# Side-chain chemistry of a minibinder against Smar_1234

The site on the UPF0200 protein Smar_1234 from Staphylothermus marinus posed a mixed chemical problem: arginines and lysines lay among acidic residues and small nonpolar patches, and covering a charged group costs it favorable interactions with water. Every structure and binding outcome described here was computed rather than measured.

Target sequence: MKLFIVLVAGMPGAGKSIVSKAARDLGLPVYNMGDVIRMETSRLYGIITPETMRETSRRVRKLYGEDYVARKTIEQIKEKRGVIVVDGVRSLVEVEVFKKYAETVILAVHASPKTRFERIRKRNRPGDPDNWEDFVKRDLTELQFGLGNVIALADYMIVNEGSIEEAYRGAYNILKKLVEKNAKDNSDS

Starting minibinder, 89 residues: MATIDSYEYVTENAVFFRMWIDDEDDDDEFLGSMLIRKDPDTGEYTPQAFYWDDSYDVPEPYVSGNSDDYPDVIKEAIEKAIEKFKELQ

The predicted pose of the binder on its target:
């Protein structure tokens, strides 16, 4: 019996949620790496703010290493077999942790900066950049984490520049193929 | 529509929920997270909701506290999470 992990990567506003939706429709568990830091912060401080999140994140990386969030995400995984989705991977250090734990592929979601900026402006969430300069600064921060390397080395790529339905279908088809491949590999016992 | 995916106690007075949030008005569906805290003295439940597509090192809360001004799907998510928290006690 093999656990198979799909790591989802994409720059802000690329549409990673389309993959999460497709995973849910296929009955696949979805985990997010950021929830590790949110739960740690909640335990330590009782409230989550940018300051408490930053302090928690800095402290755990210093004490436990750059791979800590990936290791803690793995601890949350309940499944011992089948395909699961993990969202929020940001560096090749984290990718290697997952690859040591289970068979792992990277699924990237891409859209051009202009498309991503327009989507972010339209959704108008608190904390989102409201101008191009701040949007670019956020992108550069994500690239400093190593996200560009993860995307460049992805096993699968969804280009989300067209309709949502096309991107969803692409995600669904990739995930379905992986589920079918995993099922065949598990049946050889 | 909002549905609970999973939950975990953070402390005896705080539960962390993972929730599917489907805001049909914005054509925006995602798996988010929500911390519900219960004040041990007053019994008041206080939500703090987050969405997933931000940097995981420095999230901004999508919602903090209760308000009639939040999107309907978020109010639904808060209500469902609090109701579940009450069941767990």
């Amino acid at each position: 019996m093999k656990l198979f992990i799909v790591l989802v990567a994409g720059m802000p506003g690329a549409g990673k949620s389309i993959v999460s939706k497709a995973a849910r429709d296929l009955g696949l568990p979805v985990y997010n790496m950021g929830d590790v830091i949110r739960m740690e912060t909640s335990r330590l401080y009782g409230i989550i703010t940018p300051e408490t999140m930053r302090e928690t994140s800095r402290r755990v990386r210093k004490l436990y290493g750059e791979d800590y969030v990936a290791r803690k995400t793995i601890e949350q995984i309940k499944e011992k077999r089948g395909v699961i989705v993990v969202d929020g991977v940001r560096s090749l250090v984290e990718v290697e942790v997952f690859k040591k734990y289970a068979e792992t592929v990277i699924l990237a979601v891409h859209a051009s900066p202009k498309t991503r900026f327009e989507r972010i402006r339209k959704r108008n969430r608190p904390g989102d950049p409201d101008n191009w300069e701040d949007f670019v600064k956020r992108d550069l921060t994500e690239l400093q984490f190593g996200l560009g390397n993860v995307i460049a080395l992805a096993d699968y790529m969804i280009v989300n520049e067209g309709s949502i339905e096309e991107a969803y279908r692409g995600a669904y088809n990739i995930l379905k193929k992986l589920v079918e491949k995993n099922a065949k590999d598990n049946s050889d016992s | 529509m909002a549905t609970i995916d999973s939950y975990e106690y953070v402390t005896e007075n705080a539960v962390f929920f993972r929730m599917w949030i489907d805001d049909e008005d914005d054509d925006d569906e995602f798996l988010g997270s929500m911390l519900i805290r219960k004040d041990p003295d007053t019994g008041e439940y206080t939500p703090q909701a987050f969405y997933w597509d931000d940097s995981y090192d420095v999230p901004e809360p999508y919602v903090s506290g209760n308000s009639d001004d939040y999107p309907d799907v978020i109010k639904e998510a808060i209500e469902k999470a609090i109701e579940k928290f009450k069941e767990l006690q």

Each design was made from, and compared with, the current lead, initially this starting sequence.

## 1. Positions 17, 20 and 48

Mutating Phe17, Trp20 and Gln48 each to Tyr made the modelled interaction far weaker, and the design was dropped. Trp20 had rested against target Ser20, Arg24 and Val30, Gln48 had hydrogen-bonded to the backbone of target Ile48, and Phe17 had lacked a consistent partner. The mutant could not be placed reliably, so the cause remained unresolved.

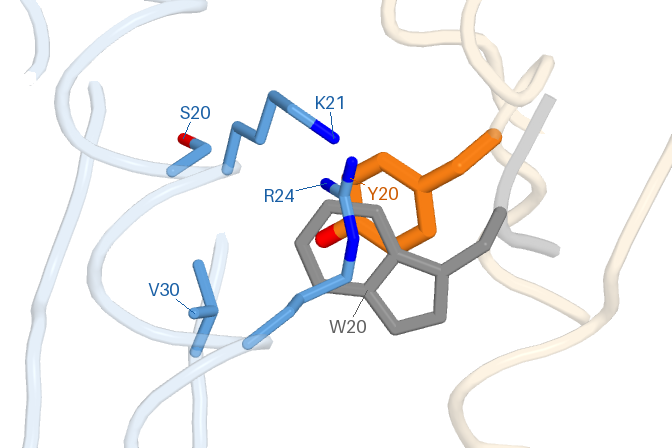
Trp20 to Tyr, with the old side chain gray, the new one orange, and target Ser20, Lys21, Arg24 and Val30 blue. Only one of the repeated predictions is pictured each time, with dashes for its possible hydrogen bonds; the description keeps to bonds found in a majority of the models.

## 2. Positions 28, 35 and 58

Asp28 to Glu, Leu35 to Val and Val58 to Asp left predicted binding about the same, so the current lead stayed. In a shifted pose, position 58 exchanged contact with target Pro50 for a salt bridge to Arg138, but approached the target's like-charged Asp128. Position 28 lost its bridge to target Arg125, while Val35 still touched target Ser42. Gains and losses may have cancelled.

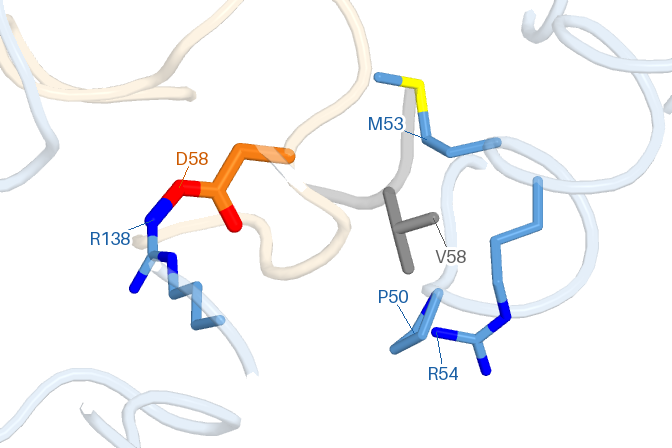
Val58 to Asp, with target Pro50, Met53, Arg54 and Arg138.

## 3. Positions 29 and 49

Glu29 to Thr with Ala49 to Gly was predicted to strengthen binding, giving a new lead. On strand 3, Thr29 gave up salt bridges to target Lys21 and Arg24 but still lay against Lys21. Binder Asp22 took over the pairing with Arg24, perhaps making the glutamate dispensable. Position 49 had no lasting target contact, although glycine could have helped its loop adjust.

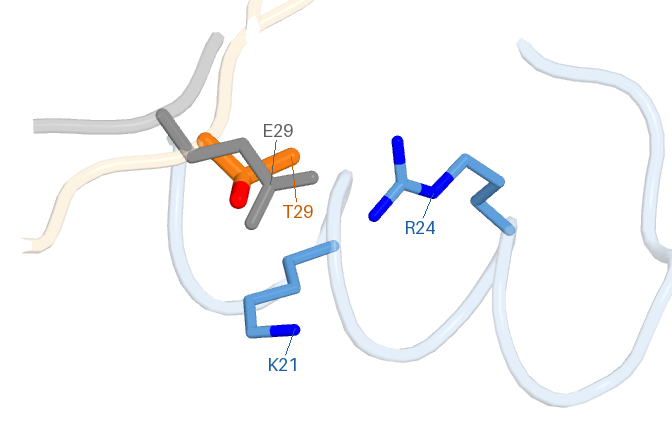
Glu29 to Thr, with target Lys21 and Arg24.

## 4. Positions 26, 28 and 58

With Asp26 to Gln, Asp28 to Glu and Val58 to Asp, the modelled interaction got stronger, and all were kept. The longer Glu28 traded a hydrogen bond with target Ser17 for a salt bridge to Arg125. Previously unengaged, loop position 58 paired with target Arg138, and position 26 grazed target Arg123. The charge pairs plausibly helped, though the same acidic mutations had brought no net gain in design 2, where Glu28 found no partner.

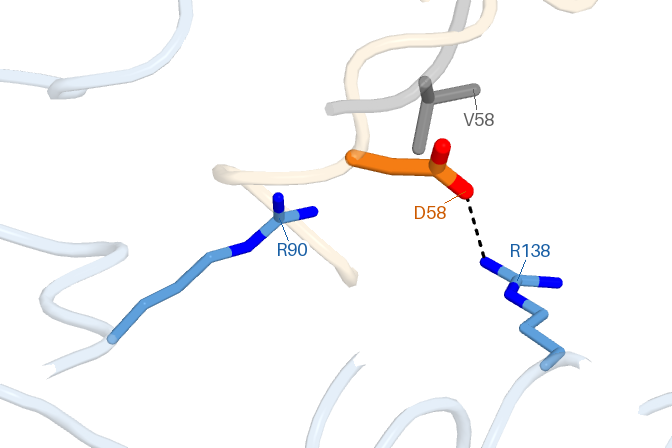
Val58 to Asp, with the old binder overlaid on the new pose beside target Arg90 and Arg138.

## 5. Positions 16 and 53

Phe16 to Leu and Asp53 to Gly made the design slightly more likely to bind, by the model, and it became the current lead. On strand 2, Leu16 retained contact with target Asp35 and Met39 but not Arg38. Gly53 lost salt bridges to target Arg123 and Arg138, yet removed a negative charge near target Asp128. Relief of that repulsion may have offset the loss.

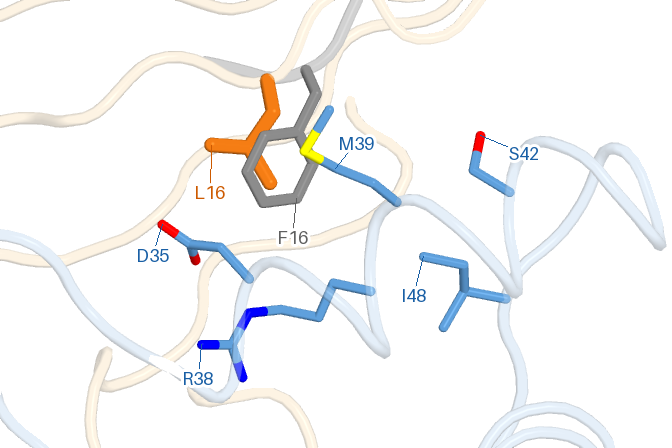
Phe16 to Leu, with target Asp35, Arg38 and Met39.

## 6. Positions 28 and 29

Reverting Glu28 to Asp and Thr29 to Glu slightly weakened the modelled interaction, and neither mutation was retained. The shorter Asp28 no longer reached target Ser17 or Arg125. Glu29 paired with target Arg24, but binder Asp22 lost that same partner, suggesting that one bridge merely replaced another.

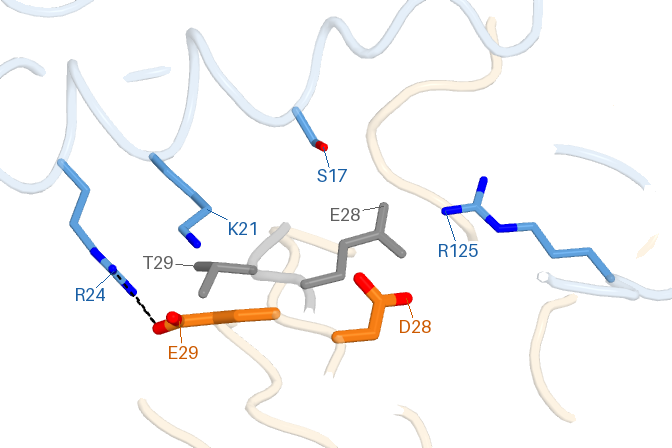
Thr29 to Glu and Glu28 to Asp, with target Ser17, Lys21, Arg24 and Arg125.

## 7. Positions 25, 35 and 51

Asp25 to Glu, Leu35 to Val and Tyr51 to Arg were predicted to strengthen binding slightly and were carried forward. Glu25 stayed unengaged, and Val35 preserved contacts with target Ser42 and Ile48. Arg51 lost contact with Ile48 and placed a positive charge beside target Arg38. These contacts did not explain the gain, although new hydrogen bonds might have contributed: binder Ser33 to target Arg38, and binder Asp54 to the backbone of target Gly13.

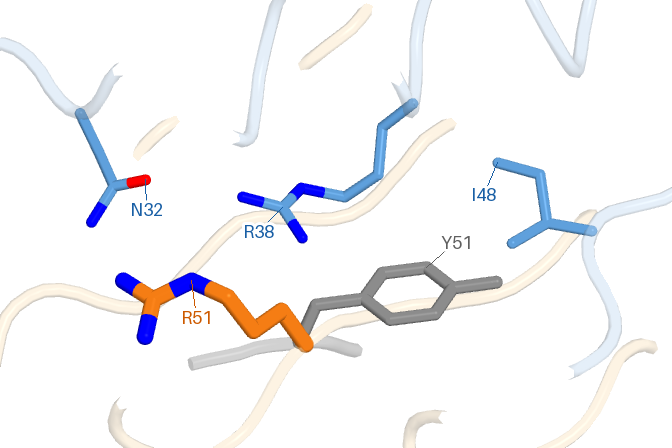
Tyr51 to Arg, with target Asn32, Arg38 and Ile48.

## 8. Positions 14, 28 and 29

After Ala14 to Thr, Glu28 to Gln and Thr29 to Asp, the design was less likely to bind, by the model, and was set aside. Neutral Gln28 reduced the salt bridge with target Arg125 to a hydrogen bond, and binder Asp57 lost its bridge to target Arg61. A new pairing of Asp29 with target Lys21 apparently did not compensate. Position 14 only brushed target Ser42 in either form.

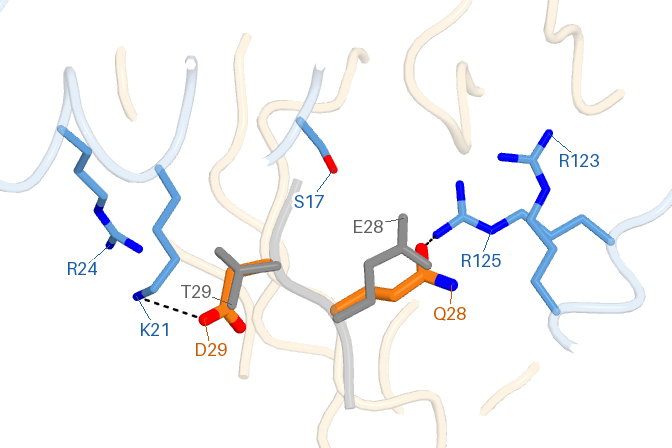
Thr29 to Asp and Glu28 to Gln, with target Lys21, Arg24 and Arg125.

## 9. Positions 22, 54 and 62

The modelled interaction got weaker with Asp22 to Gln, Asp54 to Tyr and Tyr62 to Gln, leaving the current lead in place. Tyr54 exchanged the hydrogen bond to target Gly13 for contacts with Pro12, Lys16, Arg138 and Glu142, and Gln62 touched target Arg125 as well as Pro126. However, Gln22 lost the salt bridge to target Arg24, and binder Glu28, Asp57 and Asp58 also lost bridges. Those losses probably outweighed the added packing.

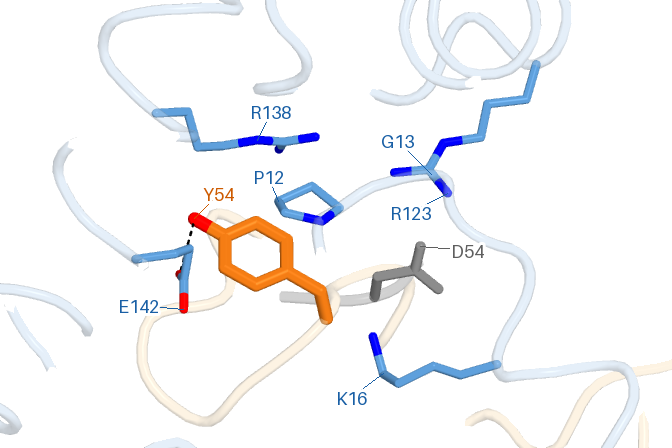
Asp54 to Tyr, with target Pro12, Gly13, Lys16, Arg138 and Glu142.

## 10. Positions 16, 57 and 61

Leu16 to Val, Asp57 to Phe and Pro61 to Leu were predicted to weaken binding and were discarded. Phe57 reached target Ile37 and Phe145 but sacrificed a hydrogen bond to Ser57 and salt bridges to Arg61 and Arg90 on the target. The shorter Val16 lost target Asp35, while Leu61 kept target Pro126. Either the bulky ring among polar groups or the reduced strand contact could have been responsible.

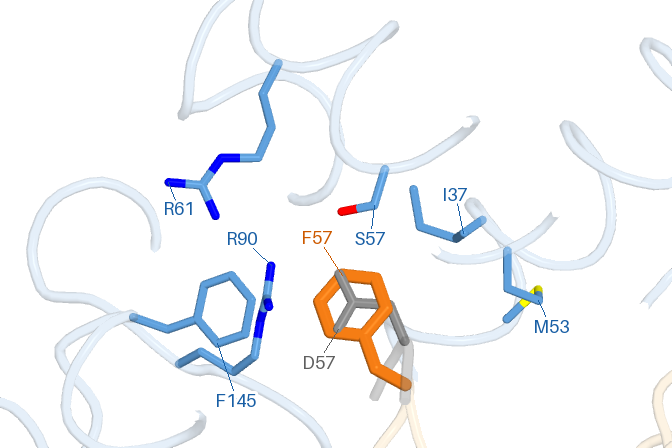
Asp57 to Phe, with target Ile37, Ser57, Arg61, Arg90 and Phe145.

## 11. Positions 9, 57 and 59

Tyr9 to Pro, Asp57 to Pro and Pro59 to Gly strengthened the modelled interaction, and this design became the current lead. Pro57 gave up the aspartate's polar bonds and sat against target Arg90 and Glu142. Gly59 left target Pro50, and Pro9 lost a marginal contact with target Met39. Elsewhere, binder Thr11 met target Arg43, and binder Arg37 met target Gly46 and Ile47. Because proline restricts a backbone and glycine frees it, a reshaped loop may have seated the binder better.

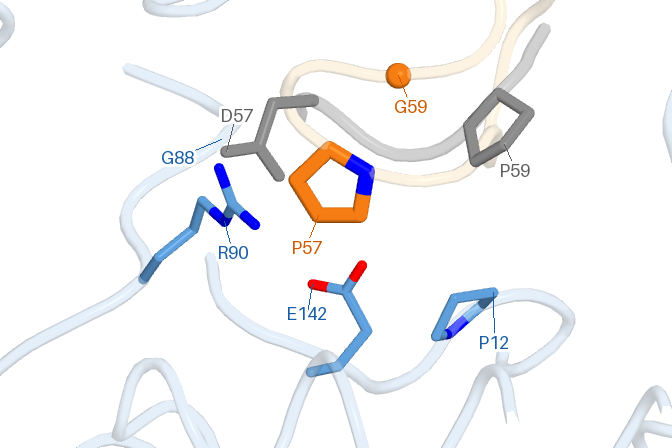
Asp57 to Pro and Pro59 to Gly, with the old binder overlaid on the new pose beside target Arg90 and Glu142.

## 12. Positions 48 and 57

Combining Gln48 to Tyr with Pro57 to Asp made binding less likely, by the model, so the current lead stood. On strand 4, Tyr48 lost the backbone hydrogen bond to target Ile48 and the contact with Ile47. The binder shifted, and Asp57 only skimmed target Met53 and Arg90 without recovering its earlier salt bridges. Either mutation could have caused the decline.

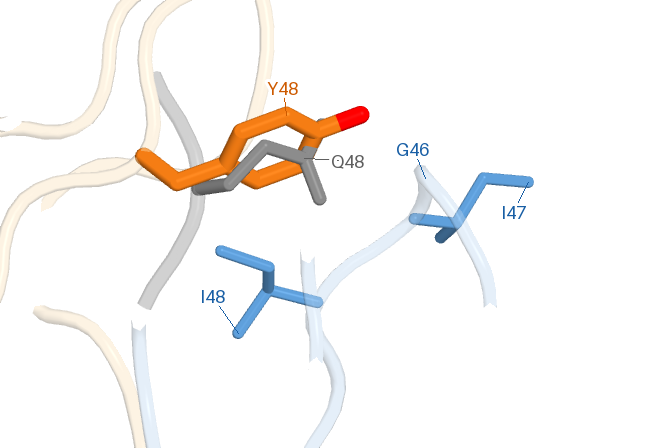
Gln48 to Tyr, with target Gly46, Ile47 and Ile48.

## 13. Positions 10, 16 and 29

Val10 to Ile, Leu16 to Phe and Thr29 to Glu gave a weaker modelled interaction and were not adopted. Ile10 added target Ser42, Phe16 kept the leucine's partners, and Glu29 bridged to target Lys21 and Arg24. The cost may have arisen elsewhere, since binder Thr11, Arg18 and Trp20 lost target Arg43, Gln76 and Val30, respectively.

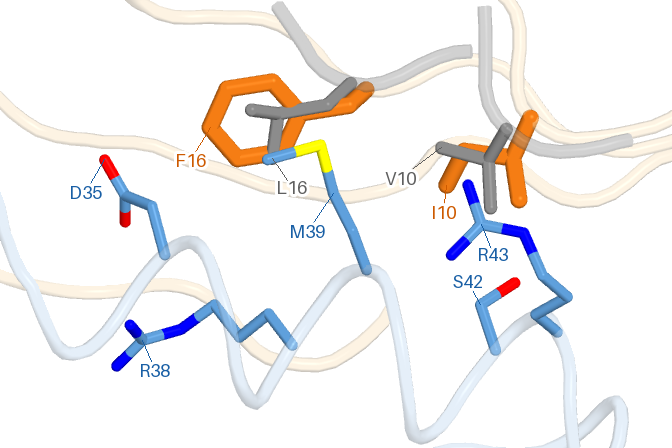
Val10 to Ile and Leu16 to Phe, with target Asp35, Met39, Ser42 and Arg43.

## 14. Positions 30 and 54

Phe30 to Thr plus Asp54 to Val was predicted to weaken binding, and the current lead was retained. In that lead, Asp54 hydrogen-bonded to the target backbone from Gly13 through Lys16 and formed salt bridges with target Lys16 and Arg123. Backbone amides flanked by positive charges suit a carboxylate, and nonpolar Val54 instead lay against target Pro12, Ile120 and Asp128. Losing this network was the likelier cause, as Thr30 increased contact with target Ser17.

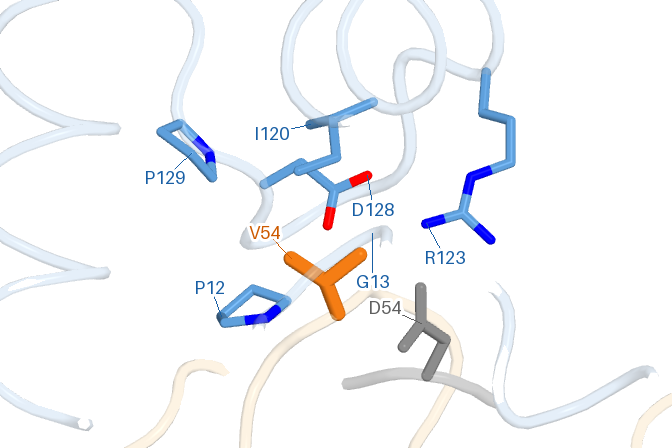
Asp54 to Val, with the old binder overlaid on the new pose beside target Pro12, Gly13, Ile120, Arg123 and Asp128.

## What the target wants from a binder

Design 11 ranked best overall, with a modelled interaction far stronger than that of the starting sequence.

Final sequence: MATIDSYEPVTENAVLFRMWIDDEEQDETFLGSMVIRKDPDTGEYTPQGFRWGDSYPDGEPYVSGNSDDYPDVIKEAIEKAIEKFKELQ

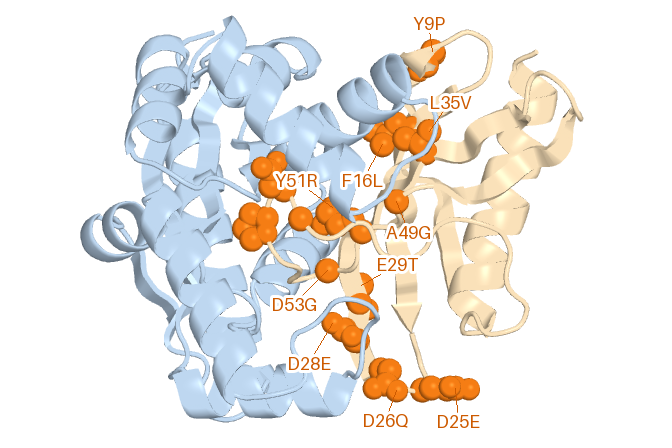
The final complex, with the target pale blue, the binder pale orange and side chains that differ from the start as orange spheres.

Because mutations always came in groups, preferences at single positions remained inferences. The predictions favored well-placed acids on the binder: Asp54 in the target's Gly13 to Lys16 segment, Glu28 reaching target Arg125, Asp22 beside target Arg24, and Asp58 and Glu60, which finally paired with target Arg90 and Arg138.

Along the binder's strands, they favored Trp20 over target Val30, modest aliphatic side chains at 10, 16 and 35 against the helix bearing target Met39 and Ser42, and a Gln48 amide bonded to the backbone of target Ile48. Small, neutral Thr29 and a loop containing Pro57 and Gly59 completed the preferred pattern.

The predictions disfavored designs with tyrosine at 48, tyrosine or valine at 54, phenylalanine at 57, an acid at 29, or a shorter or neutral residue at 28. Added local contacts often failed to improve predicted binding when established ones elsewhere were lost.